# Nanobody replacements against a Ferrimicrobium ATP-binding protein

The target was an ATP-binding protein from Ferrimicrobium, or possibly one domain of it.

Target sequence: MEIRIGLGDAMREIEVEMDEGTDQAKVIDEFSKAQAAKESLWWLTDRKGKKVGVPVDKILFIEVGPNKEQRKVGFSA

Starting nanobody (VHH), numbered sequentially along the chain: QVQLQESGGGLVQPGGSLRLSCAASGDIASSYGRGWYRQSPGKQRELVATIFRRGIILHVYSVKGRFTISRENAKNAWYLQMNSLKPEDTGVYYCHAFENPSYSSWGQGTQVTVSS

Modelled complex:
Amino acid sequence: MEIRIGLGDAMREIEVEMDEGTDQAKVIDEFSKAQAAKESLWWLTDRKGKKVGVPVDKILFIEVGPNKEQRKVGFSA
Amino acid sequence: QVQLQESGGGLVQPGGSLRLSCAASGDIASSYGRGWYRQSPGKQRELVATIFRRGIILHVYSVKGRFTISRENAKNAWYLQMNSLKPEDTGVYYCHAFENPSYSSWGQGTQVTVSS
Repeated sequence: MEIRIGLGDAMREIEVEMDEGTDQAKVIDEFSKAQAAKESLWWLTDRKGKKVGVPVDKILFIEVGPNKEQRKVGFSA
Repeated sequence: QVQLQESGGGLVQPGGSLRLSCAASGDIASSYGRGWYRQSPGKQRELVATIFRRGIILHVYSVKGRFTISRENAKNAWYLQMNSLKPEDTGVYYCHAFENPSYSSWGQGTQVTVSS
């Protein structure tokens, strides 16, 4: 899944191809927790296992691509 | 757990606009996130947009520049302004609140139909 993160200072976007295990619900959950913990960076892991740190206070928006089309979504509560 | 109720759905021509509203039965200002999902015929429910507690917005690519999510914490409400509507936006729209790590709430759904 690809995500794009809009940064407020220069109308810049960061694009990250996320790890195979990442879906939209996981992105929402992880970002919600980063905000609740008042972390300065939101850490993402890309498809290659590299860590990308995004400054939370610079984020204007997050855009997410579709989940992989699949008929057998595992339960993720 | 709060109860959620959508309003504002309907029939609209392509290129038209609708504004969806979600009202919560109680204080939702401390929720982790609030948003909108949709379910088109023959498809699974999919994310449209989420607004997080600190006001940061997450949306799917297909609605970029067309849909705007907003909230009014004093009214326990959030909204989806839908502009430049396309036939592929047709579906049942559900409001959703991710109240904390343990649970979330769903509305009953409101029909949006974009057809000439």

Every structure and outcome here came from a prediction of the interface, and none was measured in a laboratory.

## T50->K

Binder T50, in CDR2, only grazed the target's helical residue I28. With lysine in its place, the mutant was predicted to bind much worse than the starting design, and threonine stayed.

K50 lay against target I28, but binder F52 lost that same partner. Binder L47 also left target Q24, and binder Y61 lost its hydrogen bond to the backbone of target E2, although binder I57 gained a backbone hydrogen bond with target L60. A long, charged side chain probably disturbed the hydrophobic packing around I28.

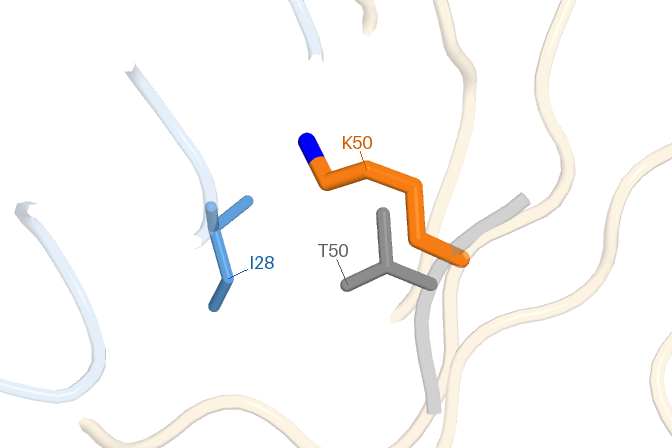
Binder T50->K beside target I28, with the old side chain in gray, the new one in orange and the target residue in blue. Here and below, any dashes link polar atoms that lie close in one sampled model; the text goes by what most predictions agree on, which may be fewer bonds.

## R34->L

Binder R34, in CDR1, had no persistent contact with the target. Its replacement by leucine was computed to be favorable and was carried forward.

L34 had no regular target partner either, so the contacts did not explain the gain. An indirect effect on the nanobody's own packing or charge was possible.

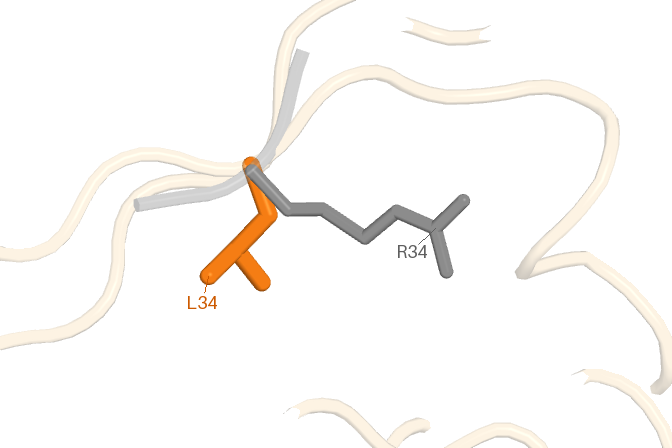
Binder R34->L, with no target residue near enough to be drawn.

## F52->Y

In CDR2, binder F52 rested on the target's helical residues I28, F31 and S32. The tyrosine mutant was predicted to bind worse than the best design so far and was set aside.

Y52 hydrogen-bonded to target S32 and touched F31 and Q35, but left I28. The contacts of binder L47 with target Q24 and binder R54 with target Q35 disappeared, as did the hydrogen bond from binder Y61 to target E2. Binder R53 came near the similarly charged target K38. New contacts elsewhere, with target A36 and L60, apparently did not repay the cost of accommodating the hydroxyl.

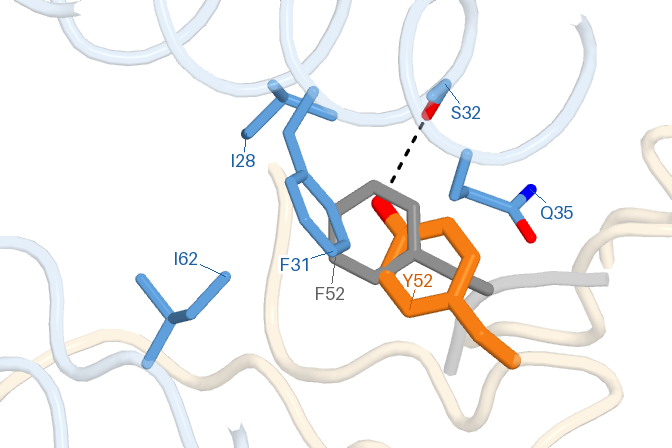
Binder F52->Y among target I28, F31, S32, Q35 and I62.

## I56->L

Binder I56, in CDR2, sat against target F31 and I59. Exchanging it for its isomer leucine was computed to be strongly unfavorable, and the replacement was dropped.

The mutant could not be placed reliably on the target, leaving no new contacts to interpret. Since size and hydrophobicity hardly changed, shape was the likely cause: isoleucine branches at the beta carbon, and leucine one carbon farther out.

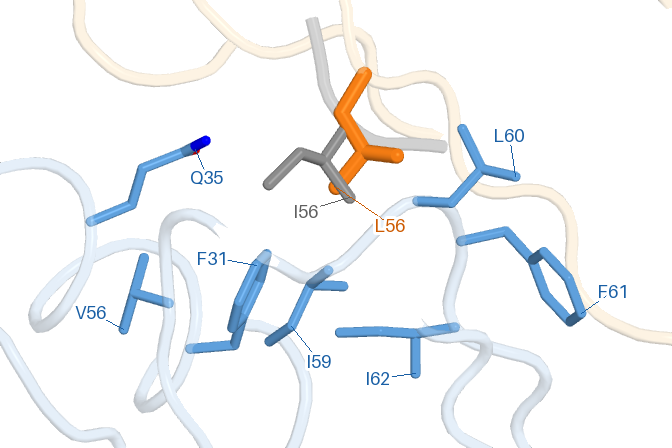
Binder I56->L near target F31, Q35, I59 and I62.

## I56->V

The same binder isoleucine, in contact with target F31 and I59, was shortened to valine. This mutant was predicted to bind better and became the best design so far, with R34->L retained.

Valine kept both partners and added target I62, while binder Y61 lost contact with target R4. Taken with the leucine result, this suggested that the hydrophobic patch suited a beta-branched side chain, and that the smaller one settled more easily against the target strand.

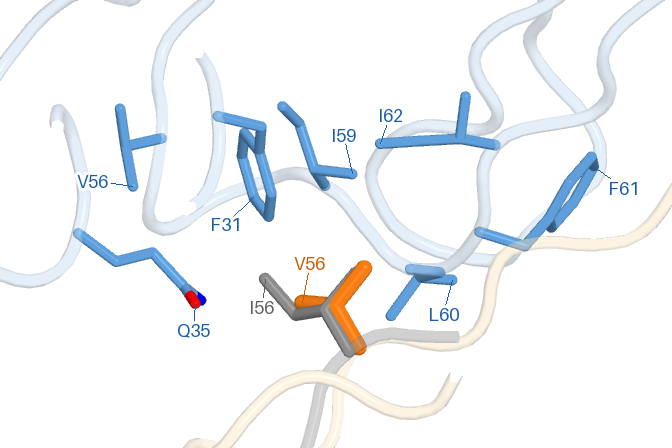
Binder I56->V near target F31, Q35, I59 and I62.

## I57->T

Binder I57, in CDR2, met target I62 through a hydrogen bond between their backbones. Threonine here was computed to be favorable, and it joined R34->L and I56->V in the best design so far.

T57 preserved the backbone bond. Binder V60 gained contact with target V64 and binder Y61 with target E2, while binder H59 lost its hydrogen bond and packing with target E63. Threonine is beta-branched and suits strands, so it may have maintained the pairing while its smaller, more polar side chain allowed a modest shift.

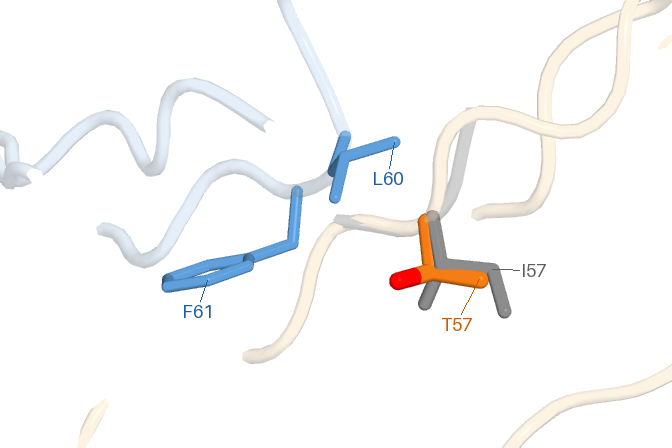
Binder I57->T alongside target L60 and F61.

## Y32->L

Binder Y32, in CDR1, had touched target S32 and A36 in the starting design but had no lasting contact in the best design so far. Leucine left predicted binding about the same and was not adopted.

L32 merely brushed those two target residues, which suggested that the position lay at the margin of the interface.

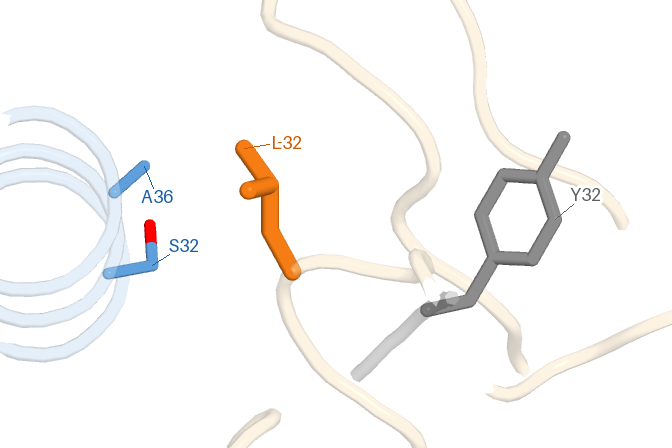
Binder Y32->L near target S32 and A36, with the old binder superimposed on the new pose.

## L58->F

Binder L58, in CDR2, nestled against I62 and V64 on the target strand. With phenylalanine there, the nanobody was predicted to bind far worse, so leucine remained.

No dependable arrangement of the complex emerged. The rigid ring may have been too bulky for the space beside the paired backbones, though there were no contacts to confirm this.

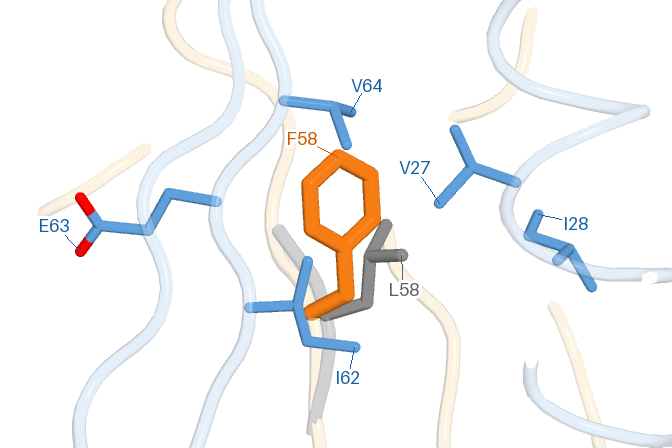
Binder L58->F among target V27, I28, I62, E63 and V64, with the mutant superimposed on the earlier design's pose.

## L58->A

Binder L58, which spanned target I62 and V64, was next cut back to alanine. The replacement was computed to be highly unfavorable and was discarded.

A58 still reached target I62 but no longer V64, probably leaving hydrophobic surface poorly filled. Together, the alanine and phenylalanine mutants pointed to a site that needed something close to leucine in size and shape.

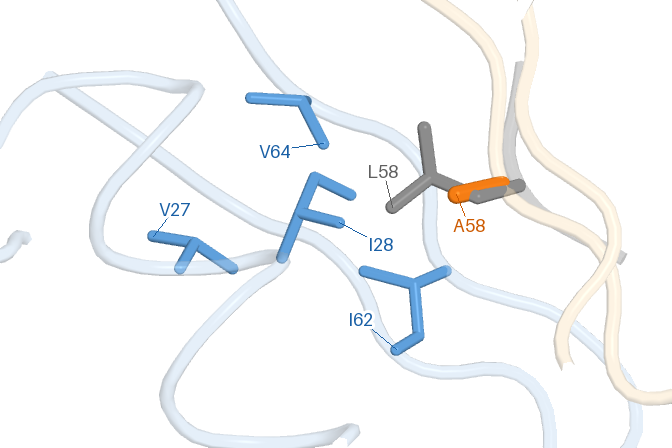
Binder L58->A among target V27, I28, I62 and V64.

## Y103->R

In CDR3, binder Y103 did not consistently touch the target. The arginine mutant was predicted to bind about as well as the best design so far, which kept its tyrosine.

R103 likewise found no stable partner, so the added charge was probably too remote to matter.

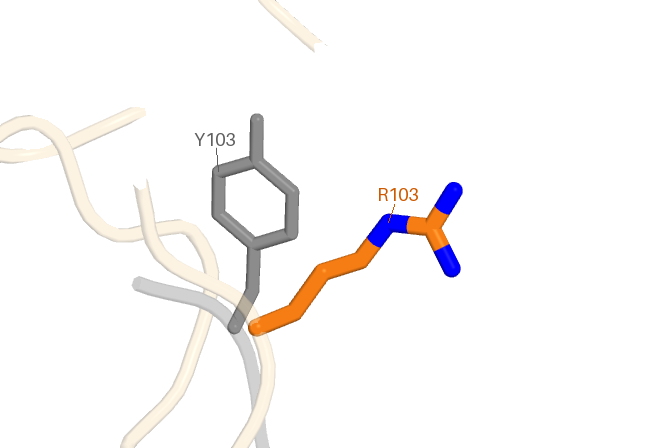
Binder Y103->R, with no target residue close enough to show.

## R54->G

Binder R54, in CDR2, leaned on target Q35 and held its positive charge near target K38. Replacing it with glycine was computed to be roughly neutral, and arginine stayed.

G54 made only glancing contact with Q35. Relief of charge repulsion may have offset the lost packing, or neither interaction may have counted for much.

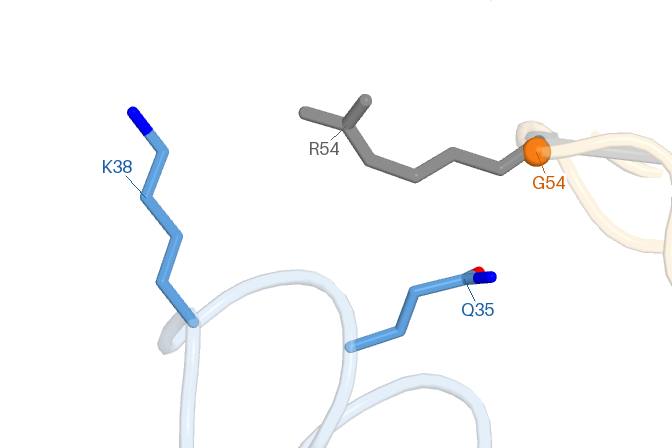
Binder R54->G beside target Q35 and K38.

## N100->T

Binder N100, in CDR3, hydrogen-bonded to target S32 and lay against K33. Threonine made no clear difference to predicted binding and was not carried forward.

T100 maintained neither interaction. A hydrogen bond at the rim of an interface competes with water, which could explain why this one seemed dispensable.

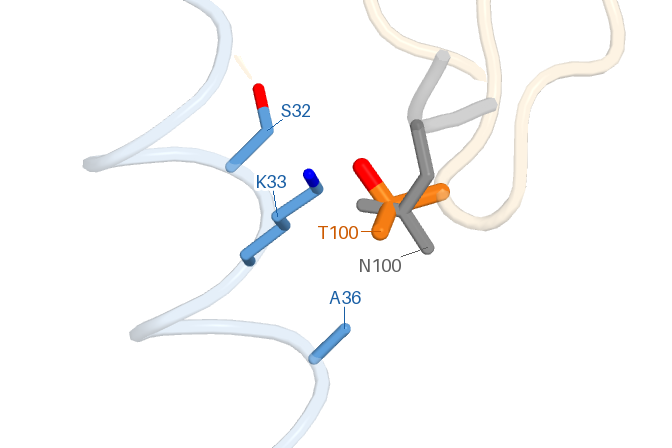
Binder N100->T near target S32, K33 and A36.

## F52->Y with V56 and T57 present

Tyrosine was tried again at binder F52, which still contacted target I28, F31 and S32 in the best design so far. The replacement was computed to be unfavorable, and phenylalanine was retained.

Y52 again gave up target I28 for contact with Q35 and a hydrogen bond to S32. Binder L58 picked up I28, and binder V56 traded target I62 for Q35. Binder L47 and R54 lost target Q24 and Q35, respectively. Similar losses in two backgrounds suggested that the hydroxyl drew the ring away from a better hydrophobic fit.

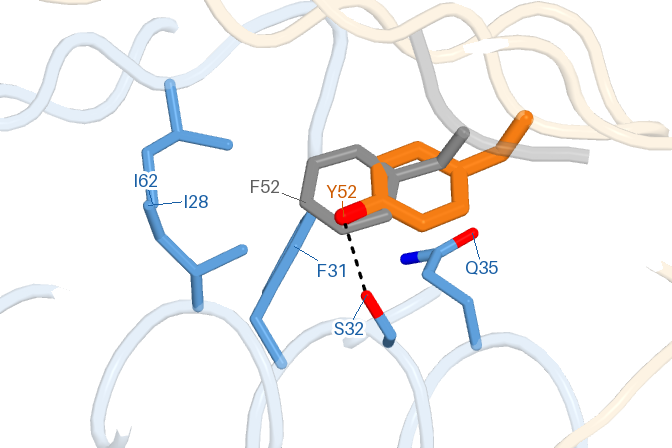
Binder F52->Y with target I28, F31, S32, Q35 and I62 around it.

## R54->K

Binder R54, touching target Q35 and close to K38, was changed to lysine, which preserved the charge. Predicted binding was essentially unchanged, and the replacement was not kept.

K54 only skimmed Q35. With arginine, lysine and glycine faring alike, neither length nor charge appeared to matter much here.

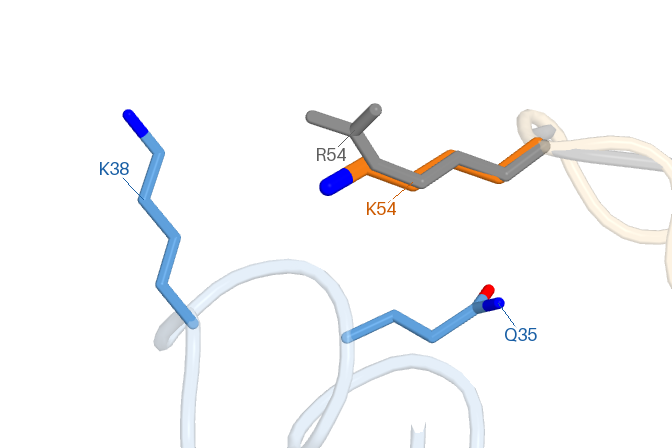
Binder R54->K beside target Q35 and K38.

## P101->R

Binder P101, in CDR3, made slight contact with target K33. The arginine mutant was predicted to bind neither clearly better nor worse, so proline stayed.

R101 formed no sustained contact with the target. Its flexible side chain could presumably remain in solvent, clear of the positive charge on K33.

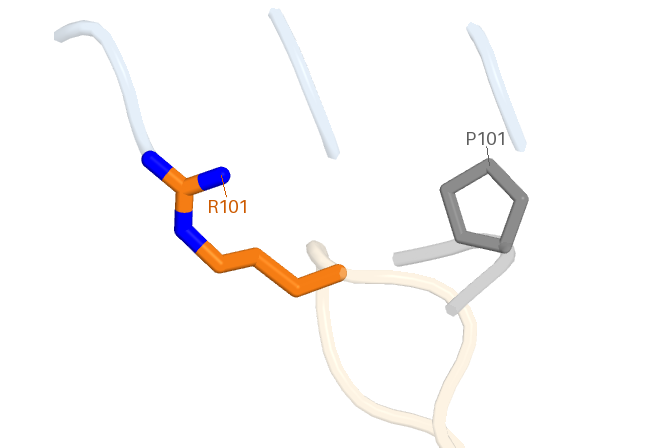
Binder P101->R, with the old binder superimposed on the new pose and no target residue near enough to draw.

## N100->S

Binder N100, with its hydrogen bond to target S32 and its contact with K33, was replaced by the smaller serine. The computed effect was about neutral, and asparagine remained.

Like threonine, serine lost both interactions, supporting the inference that they contributed little.

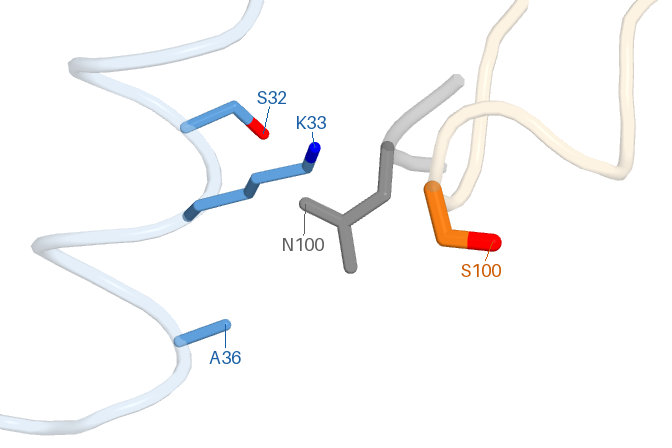
Binder N100->S near target S32, K33 and A36.

## R34->L, I56->V and I57->T together

The best design overall carried these three replacements. It was predicted to bind far better than the starting nanobody, and its interface was modelled with confidence.

Final sequence: QVQLQESGGGLVQPGGSLRLSCAASGDIASSYGLGWYRQSPGKQRELVATIFRRGVTLHVYSVKGRFTISRENAKNAWYLQMNSLKPEDTGVYYCHAFENPSYSSWGQGTQVTVSS

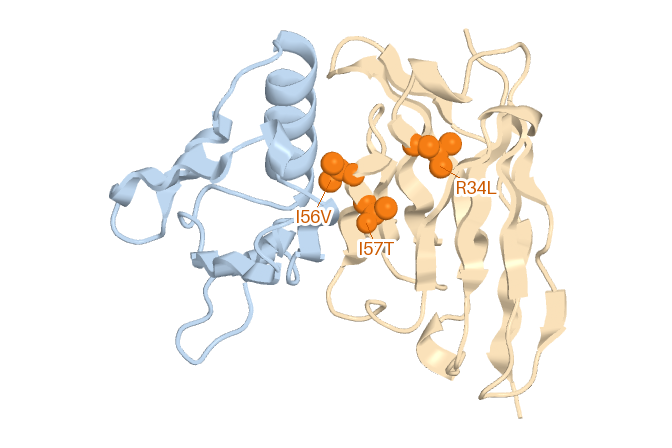
The whole final complex, with the target in pale blue, the binder in pale orange and the side chains from R34->L, I56->V and I57->T as orange spheres.

The predictions favored a binder that paired its backbone with the target strand at I62 and V64, using binder T57, H59 and Y61. Threonine was preferred to isoleucine at 57. The framework extended this surface, with binder V60 on target V64, Y61 against target E2 and E63 through G65, and K64 in a salt bridge with target E63, though also near target R4. These framework positions and H59 were never varied, so their preferences remained unknown.

Beside the paired strands, the predictions favored closely fitted hydrophobic side chains: a small, beta-branched valine at binder 56 against target F31, I59 and I62, leucine at binder 58 across target I62 and V64, and phenylalanine at binder 52 on the target helix. Binder L47, T50 and F98 also gathered around target I28. Leucine was preferred to arginine at binder 34 for no evident reason at the interface.

The binder replacements to avoid, as computed, were lysine at 50, leucine at 56, phenylalanine or alanine at 58 and, less severely, tyrosine at 52 despite its extra hydrogen bond. Binder positions 32, 54, 100, 101 and 103 tolerated the replacements tried, without a predicted gain.